Biochemist: The target is the PTS transporter subunit EIIB from Agathobaculum: MQLSEAGVAGCAAAMLAAVGGRDNVLSIGSCMTRLRLCLRDSAAVDEAGLRAAGAAGVLRRADGEVHVVIGAGVHRLAREMEKLVQ

The starting nanobody, numbered sequentially along its chain, is: EVQLVESGGGLVQAGGSLRLFCAASGFTFSSSLMAWLRQAPGKRREWVADISPDGRIFYADSVKDRFTISRDNAKNTVSLQMNSLKPEDTAIYFCARFSRSYDDDDDYDGVSANYWGQGTQVTVSS

Structure prediction before any mutation:
Amino acid sequence: MQLSEAGVAGCAAAMLAAVGGRDNVLSIGSCMTRLRLCLRDSAAVDEAGLRAAGAAGVLRRADGEVHVVIGAGVHRLAREMEKLVQ
Amino acid sequence: EVQLVESGGGLVQAGGSLRLFCAASGFTFSSSLMAWLRQAPGKRREWVADISPDGRIFYADSVKDRFTISRDNAKNTVSLQMNSLKPEDTAIYFCARFSRSYDDDDDYDGVSANYWGQGTQVTVSS
């Protein structure tokens, strides 16, 4: 997914809402093309909402992490999401 | 080097209590979000409770009102008091450190800055 600077902020807000809001997020990271999220309640994840916000896919890990496939610009998206959870 | 060492696990009867301890070193403890996670056999690791640097506390619904998390920034420890234990609480309990983005020390371009220890076994017999 290609993200413009203006679109990154809106995308970050939508992604955050889709993963249960700021109080559901323990940490936000990124690797290559994926967001790496540690969440309090992973059942709160709205996968359709994530796809509507631009995610290509959602992976639920045995170690409890939720990975959201974004593509290019994922590091900027992660930074914008970090600003919203502070 | 980051180290998290859990202790205090054991075998206890349903209704009993245990207190877990976590000794932390190798990072700035007072600015870190500290948490307890647990993993029962055949299940995904799940969050139990966390405590922020500024003292905000959250609990999973399944342990609310039975477990109490606390931290001691002078000793670099986090504790979990577990009361009214149930067989469903049987799991390996992990102390975890999460890097909060507002601290600006995190590296998001590769390896996660989140850490957890080797865990301590809690077994609750019926």
């Amino acid at each position: 997914m290609q993200l413009s600077e203006a679109g990154v902020a809106g995308c970050a807000a939508a992604m955050l809402a889709a993963v249960g809001g700021r109080d559901n997020v323990l940490s936000i990271g990124s690797c290559m093309t994926r967001l790496r999220l540690c969440l309090r309640d992973s059942a709160a994840v709205d996968e359709a909402g994530l796809r509507a916000a631009g995610a290509a896919g959602v992976l639920r890990r045995a170690d409890g992490e939720v990975h959201v496939v974004i593509g290019a610009g994922v590091h900027r998206l992660a930074r914008e999401m970090e600003k919203l959870v502070q | 080097e980051v180290q998290l060492v859990e202790s205090g696990g054991g075998l206890v009867q349903a209704g009993g209590s245990l207190r877990l301890f976590c000794a932390a070193s190798g990072f700035t403890f007072s600015s870190s979000l500290m948490a307890w996670l647990r993993q029962a056999p055949g299940k995904r690791r799940e969050w139990v409770a966390d405590i922020s640097p500024d003292g905000r506390i959250f609990y999973a619904d399944s342990v609310k009102d039975r477990f109490t998390i606390s931290r001691d920034n002078a000793k670099n420890t986090v504790s979990l008091q577990m009361n009214s234990l149930k067989p469903e609480d049987t799991a390996i309990y992990f102390c975890a450190r999460f890097s909060r983005s507002y601290d600006d020390d995190d590296d998001y371009d590769g390896v996660s800055a989140n850490y957890w220890g080797q865990g301590t076994q809690v077994t609750v017999s019926s």

Structural biologist: The structures and binding outcomes here are all computer predictions, not measurements.

Biochemist: Is the candidate Phe58Leu + Tyr108Glu a gain or a loss for binding?

Structural biologist: A predicted wash, so the starting design remains the parent. In CDR2, leucine rests against target Arg40 as phenylalanine does. In CDR3, Tyr108 only grazes target Cys31, and glutamate finds no lasting partner, so little is at stake.

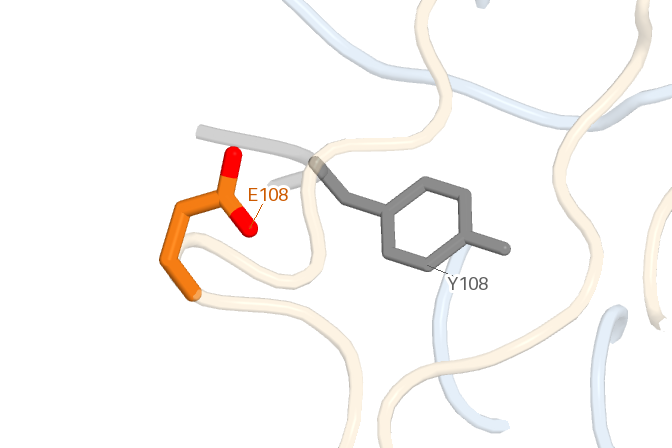
Tyr108Glu, with the old binder overlaid on the new pose: old side chain gray, new orange, and target residues blue, though none is near enough to appear here. The close-ups each come from a single predicted structure, whose polar contacts are dashed; the discussion ignores those that don't recur across predictions.

Biochemist: Does binding survive Asp50Gln intact?

Structural biologist: No, predicted binding weakens sharply. The parent's Asp50, in CDR2, touches target Leu26 and forms a salt bridge with target Arg40. Glutamine leaves no reliably placed complex, which suggests that the negative charge matters.

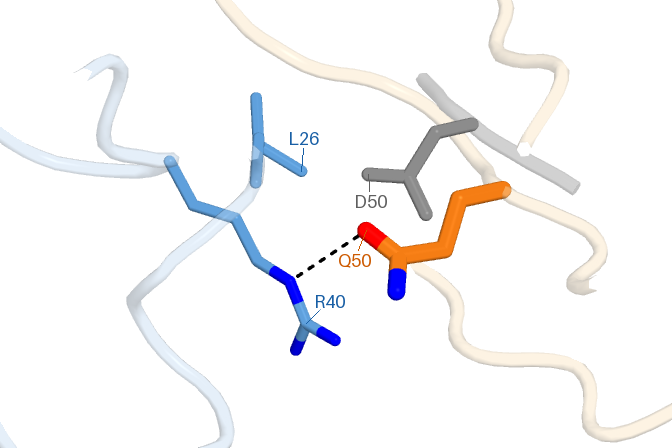
Asp50Gln beside target Leu26 and Arg40.

Biochemist: If I introduce Phe58Gln, does binding go down?

Structural biologist: No, it is expected to hold about steady, and the parent stays. Glutamine also lies against target Arg40, so that contact apparently needs no aromatic ring.

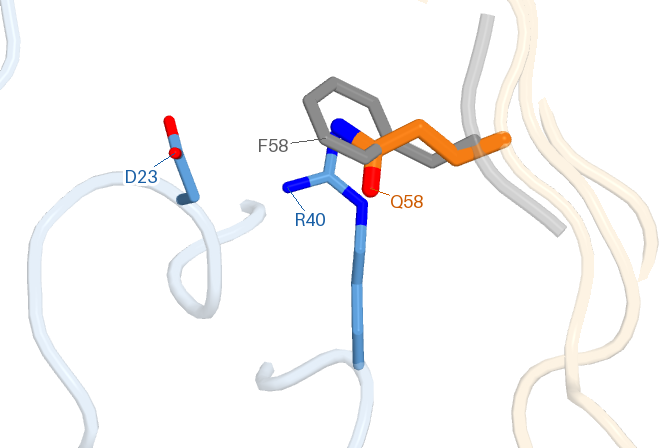
Phe58Gln with target Asp23 and Arg40.

Biochemist: Is binding better after Asp50Gln + Ser99His?

Structural biologist: No, it is predicted to be far worse. Ser99 in CDR3 only brushes target Ser27, and the new complex is too uncertain to show what histidine does. Removing the charge that pairs with target Arg40 is probably explanation enough, given how Asp50Gln fares alone.

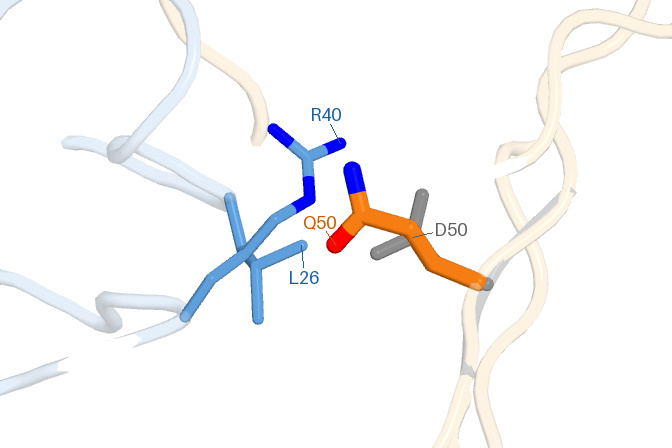
Asp50Gln overlaid on the parent's pose, with target Leu26 and Arg40.

Biochemist: Describe the change in predicted affinity from Asp103Asn.

Structural biologist: Predicted affinity rises, and this becomes the parent. Asp103 in CDR3 has no stable contact, whereas asparagine sits against target His75 and hydrogen-bonds to it. Binder Tyr102 and Asp104 also gain backbone-to-backbone bonds with target Ser30, and binder Ser99 a backbone bond to target Ser27. The neutral amide may help the whole loop settle along that strand.

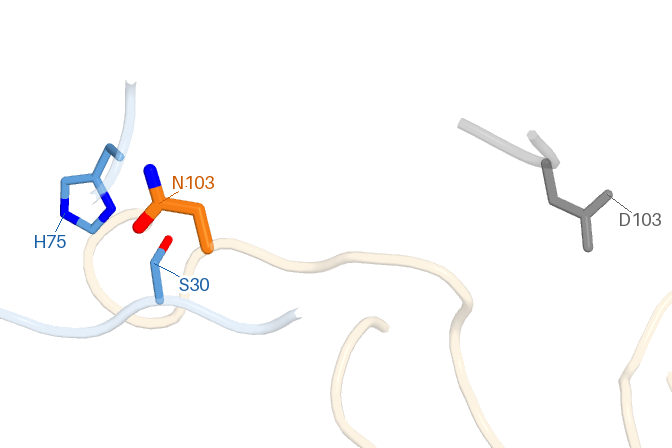
Asp103Asn with target Ser30 and His75, the old binder overlaid on the new pose.

Biochemist: Would you call Asn114Pro a gain or a loss?

Structural biologist: A computed gain, and it is carried forward. This CDR3 position trades a hydrogen bond to target Ser27 for packing against target Cys38, while binder Tyr102 gains a hydrogen bond to target Arg36. Proline's nonpolar ring plausibly suits the cysteine and may also stiffen the loop.

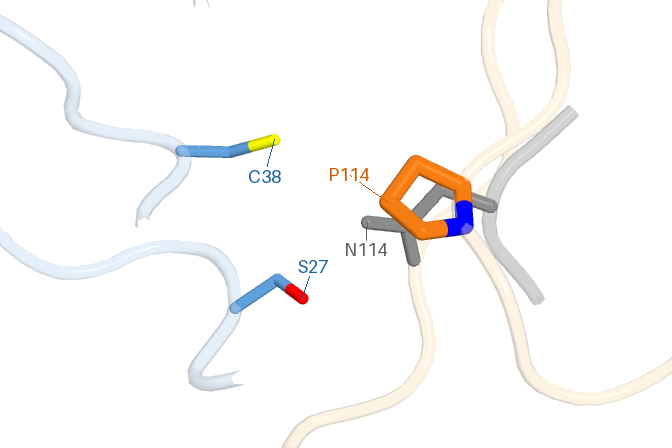
Asn114Pro near target Ser27 and Cys38.

Biochemist: Does binding withstand Tyr102Gln?

Structural biologist: No, modelled binding weakens. Tyr102 covers target Ile28 and Gly29, pairs its backbone with target Ile28 and Ser30, and bonds to target Arg36. Glutamine merely skims target Glu82, and binder Asp50, Ser99 and Ser101 each lose a contact. I infer that the ring helps hold CDR3 against the strand.

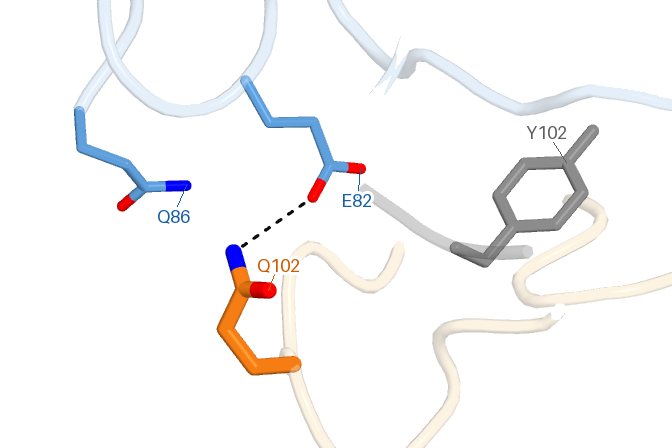
Tyr102Gln with target Glu82 and Gln86, the old binder overlaid on the new pose.

Biochemist: If I put in Arg100Pro, does binding drop?

Structural biologist: Yes, it is predicted to drop. This CDR3 residue keeps its backbone hydrogen bond with target Ile28, but its packing shifts along the target's helix from Val85 to Glu82. Losing the Val85 contact or constraining the backbone could be responsible, though the contacts don't settle it.

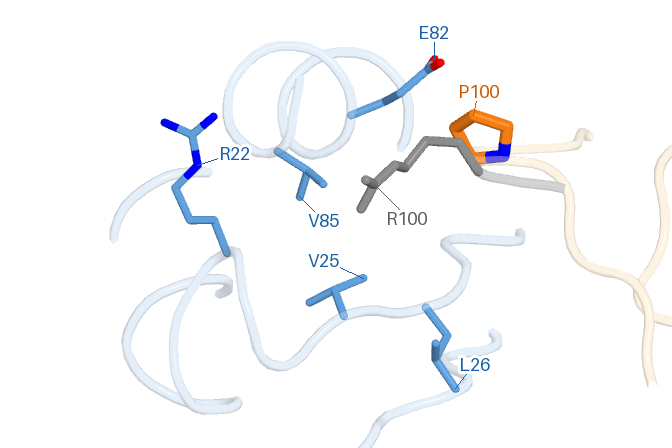
Arg100Pro among target Arg22, Val25, Leu26, Glu82 and Val85.

Biochemist: Is binding better with Phe58Arg, or not?

Structural biologist: About unchanged in the prediction, so the swap isn't kept. Arginine adds a salt bridge to target Asp23 but brings positive charge close to target Arg40. Binder Asp50 also loses touch with target Leu26, and binder Ser99 its bond to target Ser27. These effects may cancel.

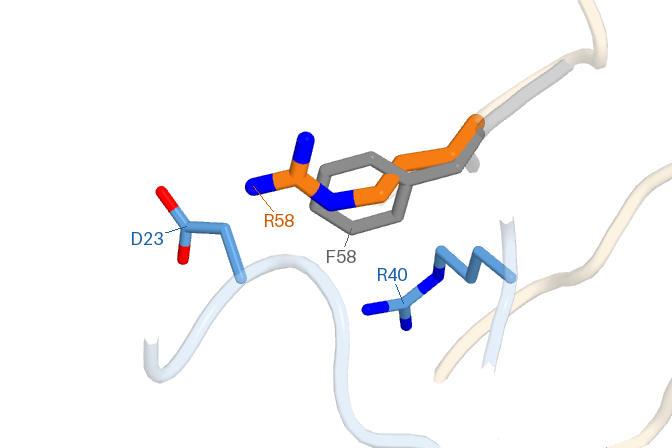
Phe58Arg with target Asp23 and Arg40.

Biochemist: What happens to predicted affinity with Asp50Trp?

Structural biologist: Predicted affinity falls steeply, and no dependable arrangement of the complex emerges. Tryptophan removes the charge facing target Arg40 and adds bulk near target Leu26. Since the smaller glutamine also does badly, the lost salt bridge is the likelier common cause.

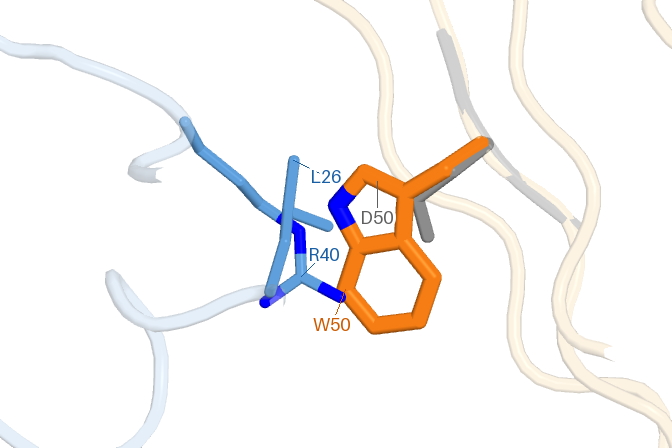
Asp50Trp overlaid on the parent's pose, with target Leu26 and Arg40.

Biochemist: Is Ser99Gln + Arg100Leu a gain or a loss, in your view?

Structural biologist: Neither, by the prediction, and the parent stands. Gln99 gives up the backbone bond to target Ser27. Leu100 keeps the backbone pairing with target Ile28 and lies against target Glu82, Val85 and Gln86. Position 100 seems able to do without a positive charge, at least in this combination.

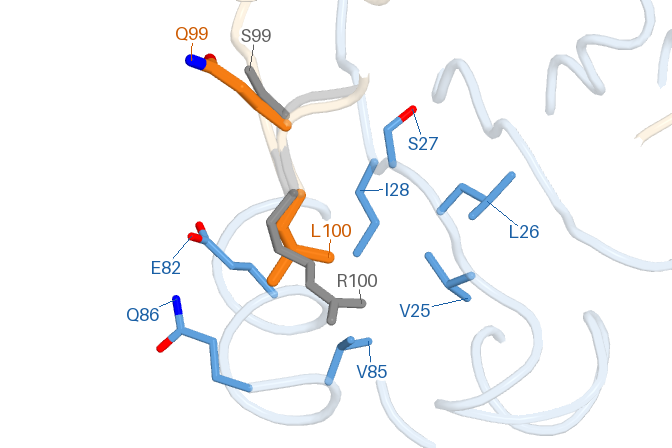
Ser99Gln + Arg100Leu, with target residues including Ser27, Ile28, Glu82, Val85 and Gln86.

Biochemist: Does binding survive Phe58Gln on the current parent?

Structural biologist: Yes, predicted binding is essentially intact, though the swap isn't adopted. Glutamine again takes over the contact with target Arg40. Binder Ser99 loses its bond to target Ser27 at no evident cost.

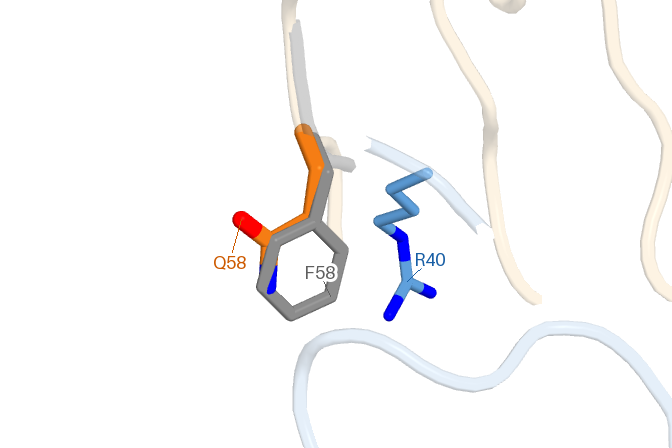
Phe58Gln beside target Arg40.

Biochemist: If I introduce Ser99Thr + Ser101Phe, does binding go down?

Structural biologist: No, computed binding goes up, making this the parent. At CDR3 position 101, phenylalanine gives up serine's hydrogen bond to target Glu82, still packs against target Ile28 and Glu82, and reaches target Val85. Thr99 only grazes target Leu26 and Ser27, while binder Arg100 gains a bond to the backbone of target Arg22. A ring between strand and helix suits those nonpolar side chains, but neither swap can be credited alone.

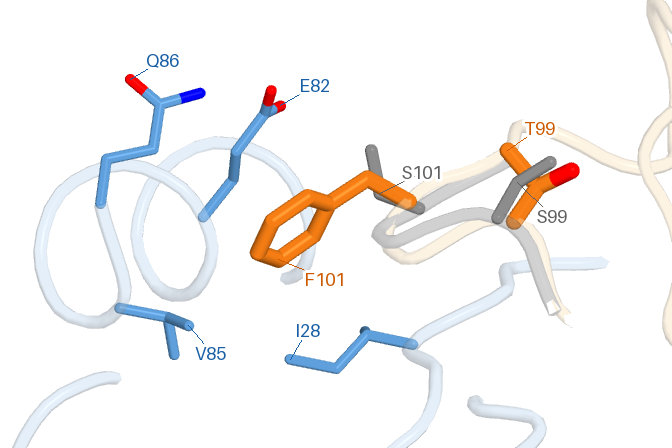
Ser99Thr + Ser101Phe with target Ile28, Glu82, Val85 and Gln86.

Biochemist: Is binding better after Asp104Leu?

Structural biologist: Better, yes, in the prediction, and the swap is kept. Leucine preserves this CDR3 position's backbone pairing with target Ser30 and its contact with target Cys31, and packs against target Arg36 in place of a salt bridge. Binder Tyr102 loses its bond to that arginine, and binder Arg100 its bond to target Arg22. Nonpolar packing may be worth more here, since stripping water from a charge is costly.

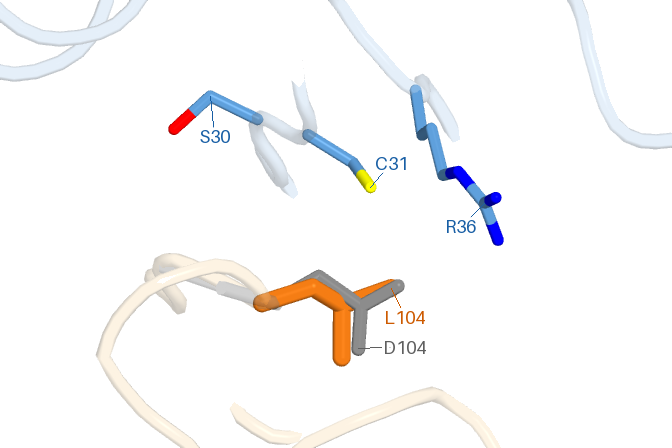
Asp104Leu with target Ser30, Cys31 and Arg36.

Biochemist: Describe how predicted affinity responds to Phe58Asp + Phe98Glu.

Structural biologist: Predicted affinity plunges, and the binder cannot be placed with confidence. In the parent, Phe58 meets target Arg40, and Phe98 in CDR3 covers target Leu26, Ser27 and Cys38. Because position 58 tolerates several other residues, I suspect the charge that Glu98 brings to a largely nonpolar patch, but the swaps aren't separated.

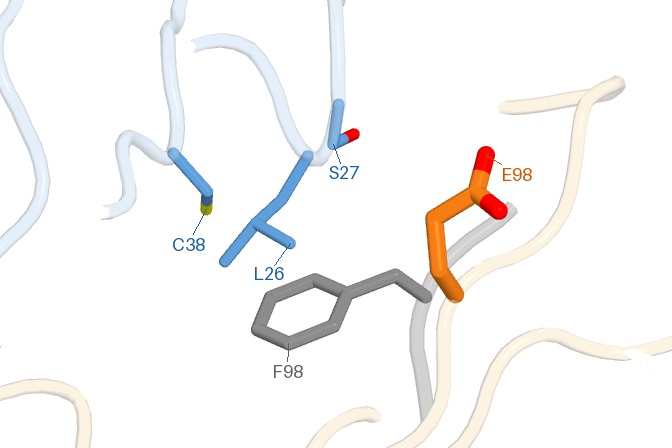
Phe98Glu overlaid on the parent's pose, with target Leu26, Ser27 and Cys38.

Biochemist: Is Arg100Pro + Asp106Ser a gain or a loss?

Structural biologist: A predicted wash, so the parent is unchanged. Proline keeps the backbone bond with target Ile28 but loses the contact with target Val85. Neither aspartate nor serine at CDR3 position 106 touches the target consistently.

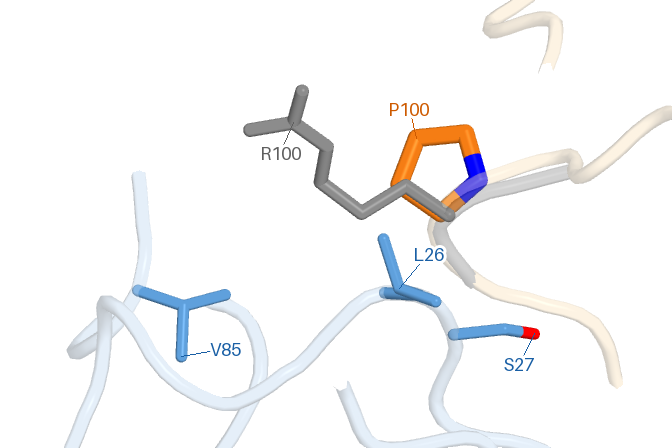
Arg100Pro with target Leu26, Ser27 and Val85.

Biochemist: Does this parent's binding survive Arg100Pro alone?

Structural biologist: No, it is expected to weaken. Again the bond with target Ile28 stays and the packing against target Val85 goes. That implies Asp106Ser offsets the proline in the previous candidate, though the contacts don't show how.

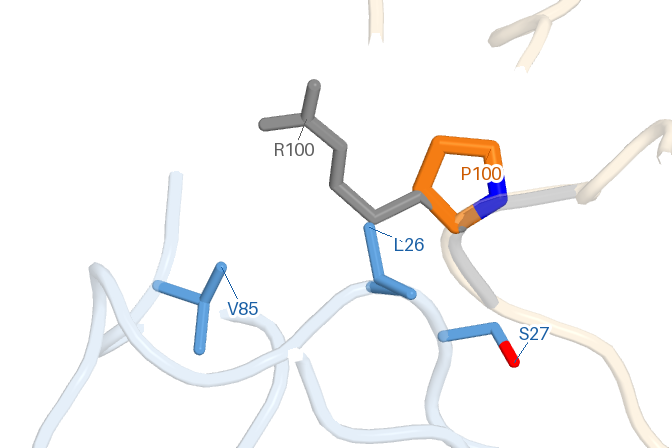
Arg100Pro near target Leu26, Ser27 and Val85.

Biochemist: And with Arg100Pro + Ala113Gln, does binding go down?

Structural biologist: Yes, modelled binding drops. Proline again forfeits target Val85. Ala113 in CDR3 has no regular partner, and glutamine just brushes target Glu65, bringing no apparent rescue.

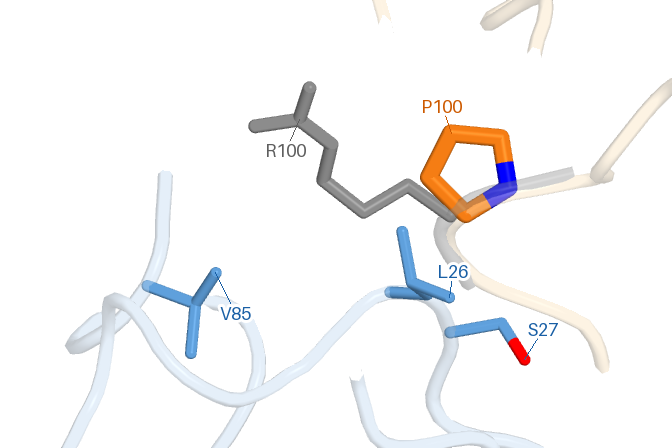
Arg100Pro alongside target Leu26, Ser27 and Val85.

Biochemist: Is binding better after Ala113Gln by itself?

Structural biologist: No, it is predicted to be worse. Neither residue holds a target contact. Elsewhere, binder Arg100 gains a bond to the backbone of target Val25 and binder Phe101 reaches target Gln86, while the binder's framework Arg44 loses target Ala62. These scattered shifts don't clearly explain the decline.

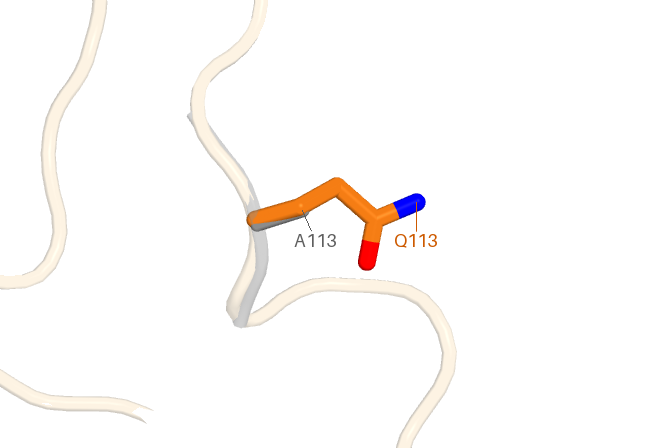
Ala113Gln, with no target residue near enough to be drawn.

Biochemist: Which candidate comes out best overall?

Structural biologist: The one carrying Ser99Thr + Ser101Phe + Asp103Asn + Asp104Leu + Asn114Pro, all in CDR3. Its interface is confidently modelled, and its predicted binding is far better than the starting design's. Its sequence is: EVQLVESGGGLVQAGGSLRLFCAASGFTFSSSLMAWLRQAPGKRREWVADISPDGRIFYADSVKDRFTISRDNAKNTVSLQMNSLKPEDTAIYFCARFTRFYNLDDDYDGVSAPYWGQGTQVTVSS

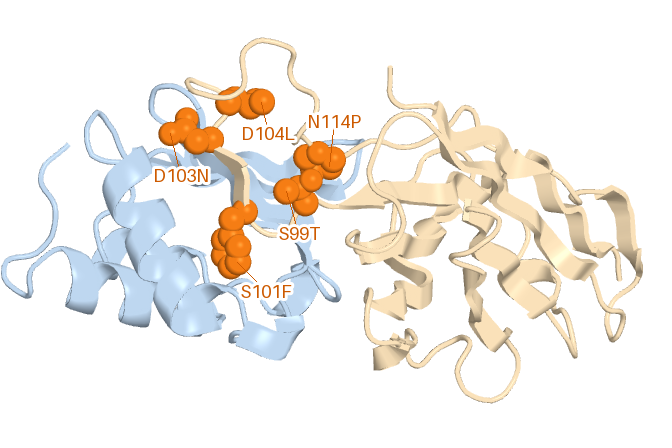
The final complex, with the target pale blue, the binder pale orange and the side chains that differ from the start as orange spheres.

Biochemist: So what does this target want from a binder?

Structural biologist: The predictions favor a CDR3 that pairs its backbone with the target strand at Ile28 and Ser30, through binder positions 100, 102 and 104. Along that stretch they favor tyrosine at 102 over target Ile28 and Gly29, a neutral amide at 103 for target His75, and leucine at 104 against target Cys31 and Arg36. Phe101, reaching target Val85, is favored together with Thr99.

Nearby, they favor nonpolar cover for target Leu26 and Cys38, supplied by binder Phe98 and Pro114, and aspartate at binder position 50 to pair with target Arg40. The binder's framework adds Trp47 against that arginine, plus Arg44 and Arg45 along target residues 61 to 63. Binder position 58 is permissive, accepting leucine, glutamine or arginine.

In the binder, the predictions argue most strongly against removing the charge at 50 or making 58 and 98 acidic together. They also disfavor glutamine at 102 or 113, and proline at 100, which breaks even only alongside Asp106Ser.